# Mutating a helical minibinder against an outer membrane β-barrel

The surface this binder covers is a largely hydrophobic stretch of β-strands, bordered by loops that mix charged, polar and nonpolar side chains. It belongs to an outer membrane protein β-barrel domain-containing protein. The binder, a 94-residue miniprotein, lays its first two helices across the strands and sets its third mostly against the loops.

Target sequence: MLADNVIMLKKTHLSLLLGLTLATPALANNFNYNFLEFRTAMNPESGGVEFSTYFTDNSHFIARIDSQLDSDWDIAGGIGFNGPINQFADVYGQMLVHNIRMPKELGGEKDTQLEFNLGARAWLTNQVEGHLRLGRLDDHSVFIAGVRFHSTDQLSLSAEARNAGVWGPQVGMGVRFQF

Starting binder sequence: SSREILRKIHEIFFVIYKALFLQHLKKVEEQIKKVEKDPGDEEEKVELAQQIVTLIVLAILLLILVIMIIAMKLGPYDPYKNLRKWKNSKKGKK

A model of the two together, with the target as the first chain:
């Protein structure tokens, strides 16, 4: 009797957990992971491009390039996993490999680093997304928080507080095209 | 110079953000007229409220971008500050 109730509770919790991972077909992703984004940021001034595309409904490829256009770069590529957690929000996790080059003024050294992060995207209104990302890039913390305005199904604008690389905290703005 | 290129990119972003703000402002003005024509239509009032919130978010985005552009022109600038910190940390770990 008690064992039957515990087994039912464990099956219920496993079903909810599997439902969260397997419910992505029944609960569609709340956000699109096919996109091309252009970014600009300050402190320091920098620019970037990011590309993402699905492998499956719940996994994606990411490529990023960021630079001060000063003989430096931060080029990254990796994979991520995504899924909805409710009718308004998605969570995701990503693993990226970075190749980072210092400006020639600082020696021009290159380094390969790994990033692991977790993030969330949520609808705050029918056109405004809030987002958060937390993680690690080698010995450096990753933190991004911001908002995104969806002008159309394909075009959106964002503002972010970003600490996503070797430049430290920045304020960033983005224009994203999703397809 | 690279800094001037990046500043021009920020200004292009401002043009884009401003254009979308003005486009949405026009949508809000049109939605006001719809509510005035049928003041009993609660669905149109809810739509107007949502569009006003969105307009406020766009205004905040524009304000942030203006502040960034002003800060780039007037503030102190050390493009290597955190890179030096990171480089020094790596040398200490070698």
């Amino acid at each position: 009797m008690l064992a039957d109730n515990v087994i039912m509770l464990k099956k219920t919790h496993l079903s909810l957990l599997l439902g969260l991972t397997l419910a992505t077909p029944a609960l569609a992703n709340n956000f699109n992971y096919n996109f091309l984004e252009f970014r600009t940021a300050m402190n320091p001034e920098s620019g970037g491009v990011e590309f993402s595309t699905y492998f499956t409904d719940n996994s994606h490829f990411i490529a990023r390039i960021d630079s001060q256009l000063d003989s430096d770069w931060d080029i990254a590529g990796g994979i991520g996993f995504n899924g909805p957690i409710n009718q308004f929000a998605d969570v995701y996790g990503q693993m990226l490999v970075h190749n980072i080059r210092m400006p020639k003024e600082l020696g021009g050294e290159k380094d390969t680093q790994l990033e692991f992060n977790l993030g969330a995207r949520a609808w705050l209104t029918n056109q405004v997304e809030g987002h958060l990302r937390l993680g690690r890039l080698d010995d450096h913390s990753v933190f991004i928080a911001g908002v995104r305005f969806h002008s159309t199904d394909q075009l959106s604008l964002s503002a972010e507080a970003r600490n996503a690389g070797v430049w430290g905290p920045q304020v960033g703005m983005g224009v994203r095209f999703q397809f | 110079s690279s800094r001037e290129i990046l500043r021009k990119i920020h200004e292009i972003f401002f043009v884009i953000y401003k254009a979308l703000f003005l486009q949405h402002l026009k949508k809000v003005e049109e939605q006001i007229k719809k509510v005035e024509k049928d003041p009993g239509d609660e669905e149109e009032k809810v739509e107007l409220a949502q569009q006003i919130v969105t307009l406020i978010v766009l205004a905040i985005l524009l304000l942030i971008l203006v502040i960034m552009i002003i800060a780039m022109k007037l503030g102190p600038y050390d493009p290597y500050k955190n890179l030096r910190k990171w480089k020094n940390s790596k040398k200490g770990k070698k």

All structures and binding effects here are computed, not measured. Each candidate is compared with the baseline, the best design so far, and its mutation is carried forward only if it improves predicted binding.

## Candidate 1: S2I

Predicted binding to the target is reduced after S2I. Serine at the start of binder helix 1 rests against the target's loop residue L69. Isoleucine does too, but binder I5 loses its own contact with that leucine, and binder K87 parts from target M102. The branched side chain may disturb its neighbor without finding a new partner. The starting design remains the baseline.

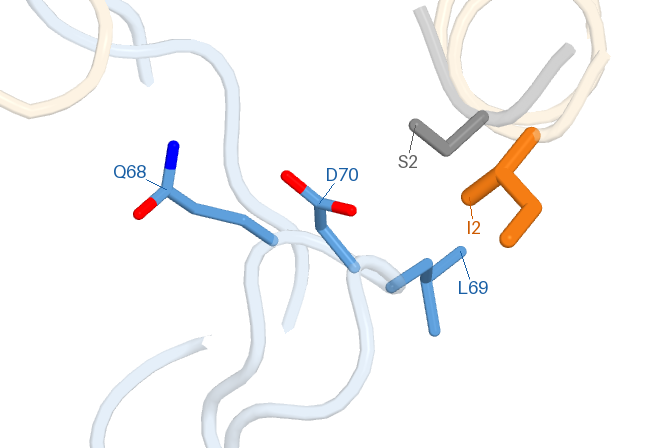
S2I, with the old side chain in gray, the new one in orange, and target Q68, L69 and D70 in blue. Here and below, any dashes link polar atoms that lie close in one sampled model; the discussion ignores those that don't recur across predictions.

## Candidate 2: N82Y

N82Y is predicted to make the binder neither tighter nor looser than the baseline. The helix 3 asparagine lies against target W167 and G168 and hydrogen-bonds to the W167 backbone. Tyrosine extends the contact to target P169 but gives up that bond, while binder I16, L20 and K87 lose some packing. Gains and losses may cancel.

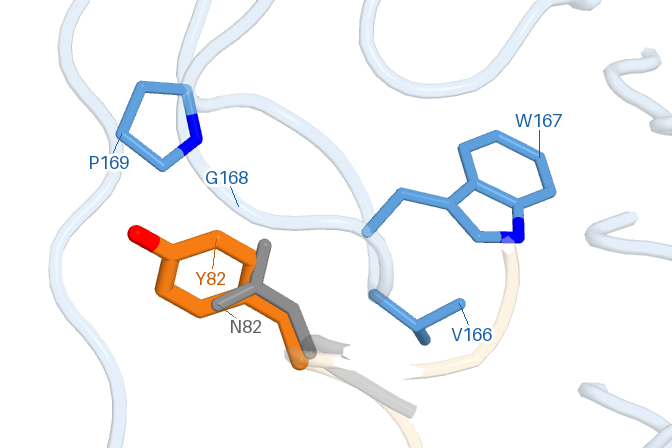
N82Y beside target V166, W167, G168 and P169.

## Candidate 3: K90Y

On a quick pass, K90Y seems binding-neutral in the prediction. The helix 3 lysine forms salt bridges with target D111 and D138, whereas tyrosine simply leans on D111. Elsewhere, binder T54 gains a hydrogen bond to target Q127. Salt bridges often contribute little when water competes for the charges, which could explain the tolerance.

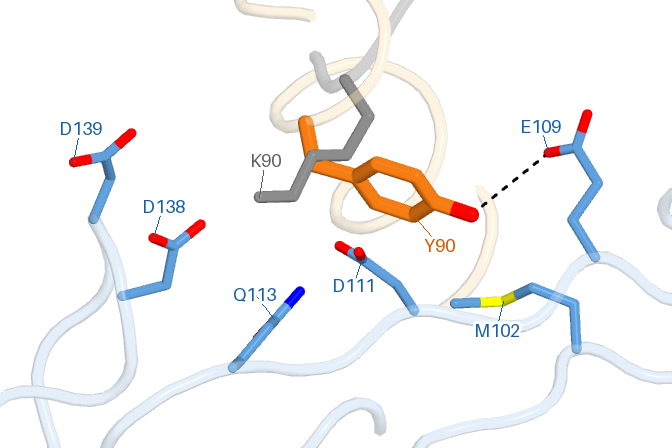
K90Y among target M102, E109, D111, Q113, D138 and D139.

## Candidate 4: Q50S

For Q50S, the computed call is no difference. Glutamine on helix 2 hydrogen-bonds to the target's loop residue N126, while the shorter serine finds no lasting partner. Binder W86 gains a hydrogen bond to target H140, so the lost bond may be either offset or of little value.

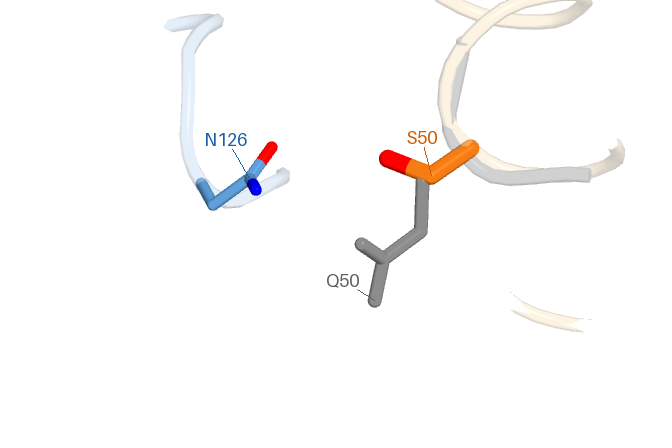
Q50S next to target N126.

## Candidate 5: M68F

Set against the baseline, the M68F variant is expected to bind about the same. The helix 2 methionine sits on the target's strand residues A41, M42 and M173. Phenylalanine keeps these partners and adds V171 and G172. Methionine apparently covers this patch well enough that a wider footprint adds little.

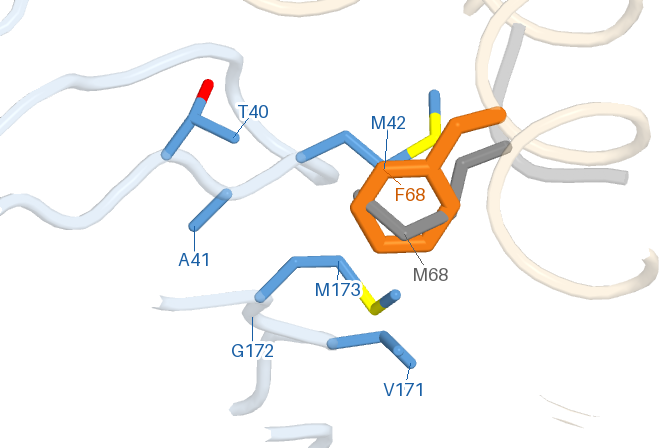
M68F against target T40, A41, M42, V171, G172 and M173.

## Candidate 6: H10A

Predicted binding is greatly improved after H10A. The helix 1 histidine presses against the target's strand residue T40 and hydrogen-bonds to it. Alanine only grazes T40, and binder Y77 loses contact with target P44, so the contacts alone do not explain the gain.

One possibility is that burying a bulky, polar ring against the strands costs more than its hydrogen bond repays. Alanine also favors helix formation. H10A is carried forward into the baseline.

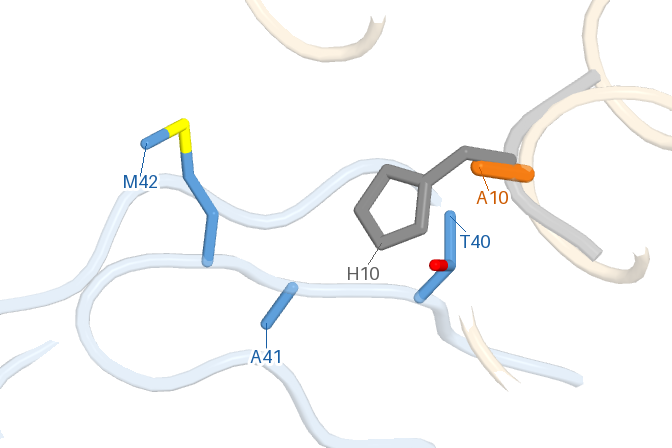
H10A facing target T40, A41 and M42.

## Candidate 7: V57M

V57M likely leaves modelled binding neither tighter nor looser than that of the new baseline. Both valine and methionine at this helix 2 position touch the target's strand residue V128. The longer chain finds no additional partner, and extra contacts at binder Y77 and K90 bring no evident benefit.

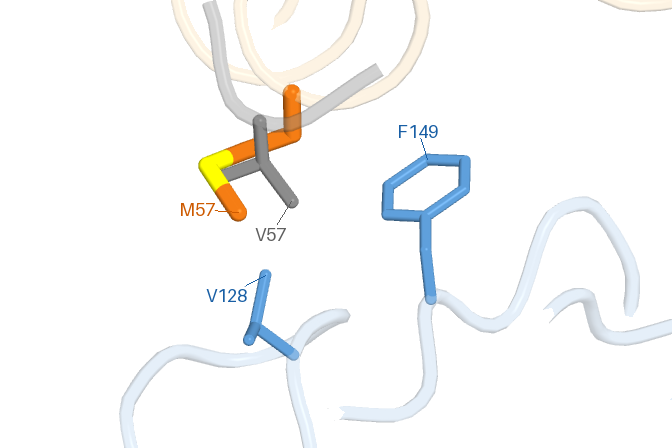
V57M near target V128 and F149.

## Candidate 8: S2G

At first look, S2G seems neutral for predicted binding. In the current baseline, the serine touches target L69 and hydrogen-bonds to its backbone, while glycine merely brushes Q68 and L69. Together with S2I, this suggests that the start of helix 1 tolerates losing a side chain better than gaining a bulky, branched one.

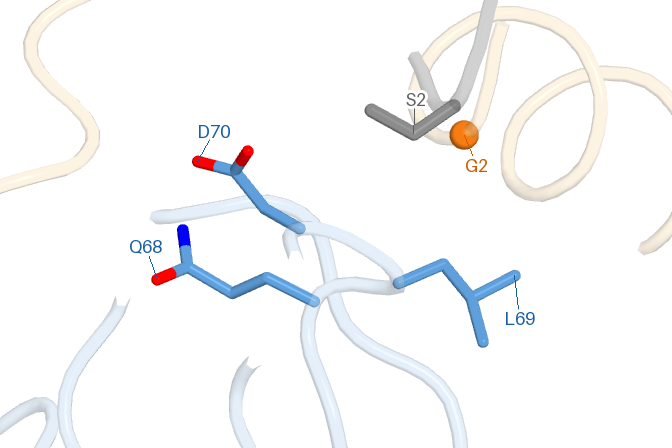
S2G beside target Q68, L69 and D70.

## Candidate 9: L61M

For L61M, the predicted verdict is better. Leucine on helix 2 contacts the target's strand residues L157 and A159. Methionine retains both and also reaches V147 and S158. Hydrogen bonds to a target loop appear as well, from binder K27 to Q127, binder E47 to N126, and binder Q50 to the N126 backbone.

A flexible, unbranched hydrophobic chain may follow the strand surface more closely and let the helices settle. L61M joins H10A in the baseline.

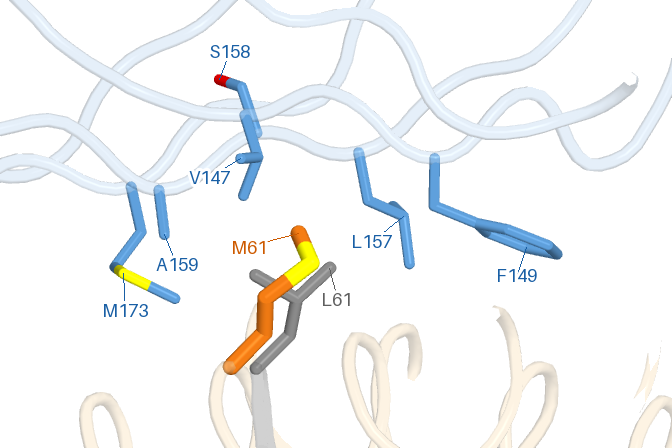
L61M against target V147, F149, L157, S158, A159 and M173.

## Candidate 10: L20H

The L20H variant and the baseline are predicted to bind about equally. The helix 1 leucine lies against target S151, L155 and L157. Histidine keeps L157, trades L155 for F149 and hydrogen-bonds to S151, while binder T54 loses a hydrogen bond to target T125. This site, where loop meets strand, appears able to accommodate a polar ring.

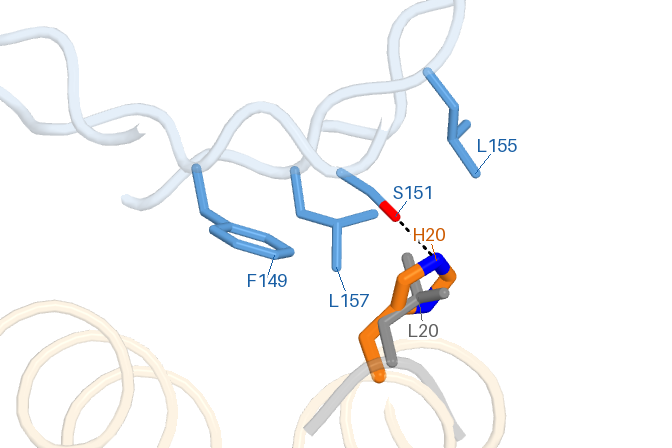
L20H among target F149, S151, L155 and L157.

## Candidate 11: T54G

Computed binding to the target is improved after T54G. The helix 2 threonine hydrogen-bonds to target T125 and contacts V128 and F149, which glycine scarcely reaches. New packing appears elsewhere: binder Y17 meets target V175, binder H24 meets F149, and binder Q50 meets T125. Binder K27 and Q50 each give up a hydrogen bond, although Q50 still bonds to the backbone of target N126.

Glycine usually destabilizes a helix, but removing the branched side chain may allow a closer fit that outweighs this cost. T54G is carried forward with H10A and L61M.

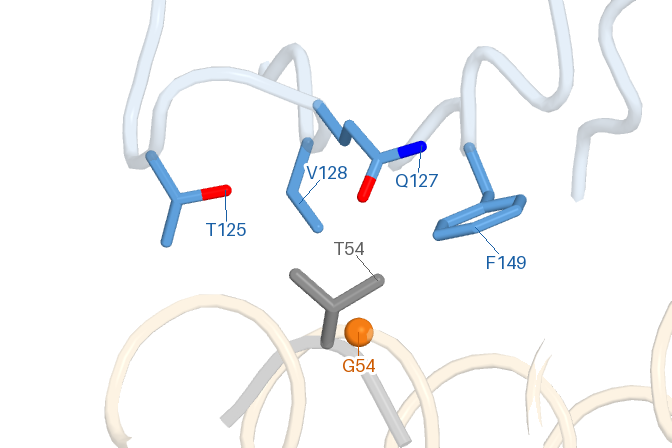
T54G facing target T125, Q127, V128 and F149.

## Candidate 12: E47R

E47R is expected to give neither a tighter nor a looser binder. Glutamate on helix 2 hydrogen-bonds to target N126. Arginine makes no persistent contact, and binder Q50 also loses its bond to the N126 backbone. As with Q50S, hydrogen bonding to this loop residue seems to matter little.

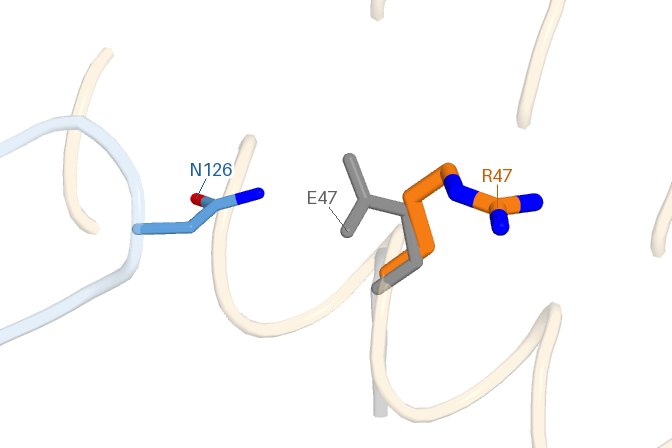
E47R next to target N126.

## Candidate 13: H24Q

A quick reading of the prediction puts H24Q as binding-neutral. The helix 1 histidine rests on target F149. Glutamine preserves that contact and adds a hydrogen bond to target Q127, but binder Y17 and M61 lose touch with target V175 and R148, respectively. The new bond may only balance the lost packing.

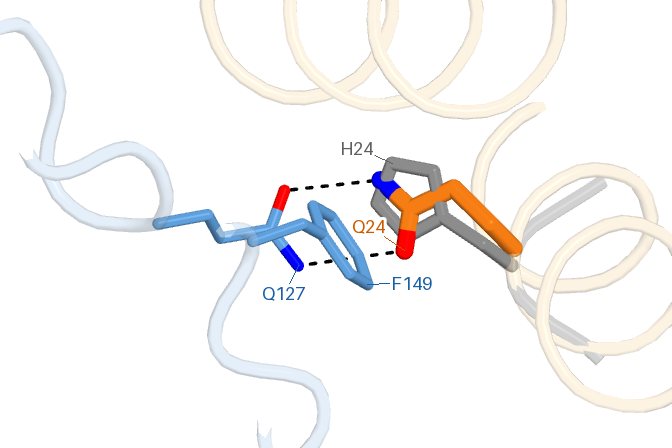
H24Q near target Q127 and F149.

## Candidate 14: F13E

For F13E, the modelled call is no difference. The helix 1 phenylalanine spans target F38 to T40 on one strand and M173 to V175 on another. Glutamate retains only T40, to which it hydrogen-bonds. Binder I9 gains contact with target T40, and binder Y17 with G174. These shifts may compensate in part, but the contacts do not fully explain why a charge can replace such a well-seated ring.

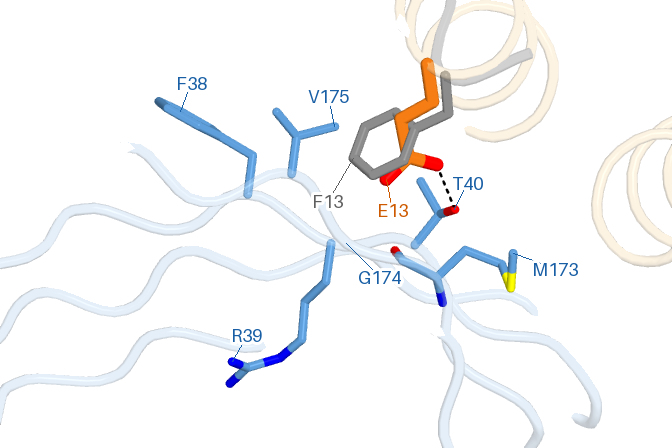
F13E over target F38, R39, T40, M173, G174 and V175.

## Candidate 15: N82Y

Against the current baseline, the N82Y variant is again predicted to bind about the same. Tyrosine once more exchanges the hydrogen bond to the target's W167 backbone for contact with P169, and this time binder M61 parts from target R148. The mutations in the first two helices do not appear to alter this trade on helix 3.

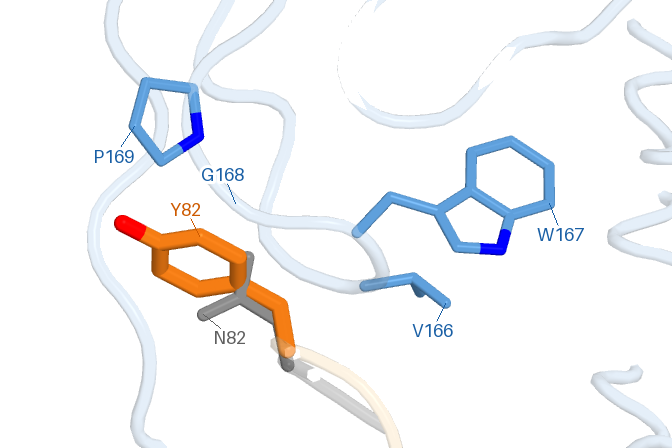
N82Y alongside target V166, W167, G168 and P169.

## Candidate 16: L20K

Predicted binding is essentially unchanged after L20K. Lysine on helix 1 meets the same target residues as leucine, S151, L155 and L157, while binder Y17 loses contact with target V175. Lysine's hydrocarbon stem can probably stand in for leucine with its charge pointing away. Like L20H, this suggests the position need not be strictly hydrophobic.

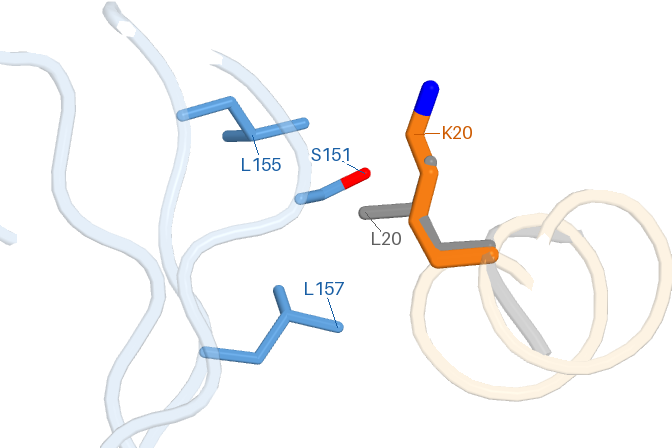
L20K beside target S151, L155 and L157.

## H10A+T54G+L61M

The best design of the series is H10A+T54G+L61M. It is predicted to bind far better than the starting design, and its interface is modelled with confidence.

Final binder sequence: SSREILRKIAEIFFVIYKALFLQHLKKVEEQIKKVEKDPGDEEEKVELAQQIVGLIVLAIMLLILVIMIIAMKLGPYDPYKNLRKWKNSKKGKK

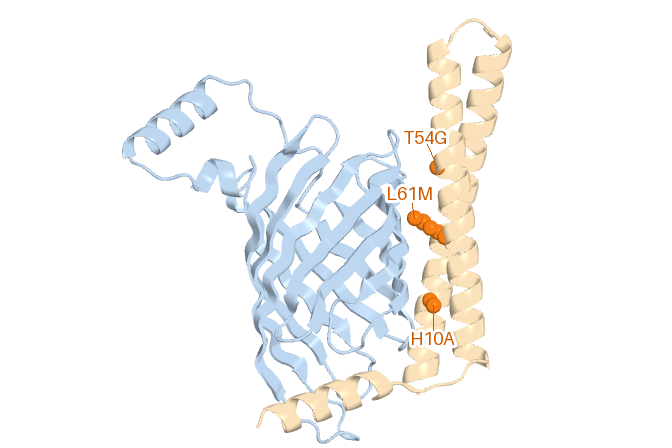
The whole complex, with the target in pale blue, the binder in pale orange and H10A+T54G+L61M as orange spheres.

## What this target wants from a binder

The predictions favor a close, mostly hydrophobic fit to the strands. Binder F13, I16 and Y17 on helix 1, with V57, L58, M61, I64, L65 and M68 on helix 2, cover the surface around target M42, V128, F149, L157, M173 and V175. On helix 3, binder Y80, L83 and W86 supply aromatic and aliphatic contacts to the loops around target M102, L106 and V166. Most of these binder positions are not varied here, so their importance is inferred from the structure, and F13E shows that a broad contact can still be replaceable.

The clearest predicted preferences in the binder are for a small alanine at position 10, facing target T40, glycine at position 54, facing target V128 and F149, and a flexible methionine at position 61, reaching toward target V147. Binder position 20 accepts leucine, histidine or lysine, and positions 57 and 68 tolerate the larger hydrophobic residues tried.

The predictions argue against histidine at binder position 10, threonine at 54 and a bulky isoleucine at 2. They show no reward for tyrosine at 82 or 90, or for extra hydrogen bonds to the loops from 20 or 24. Overall, they favor matching side-chain size and shape to the strand surface, even at the cost of a hydrogen bond.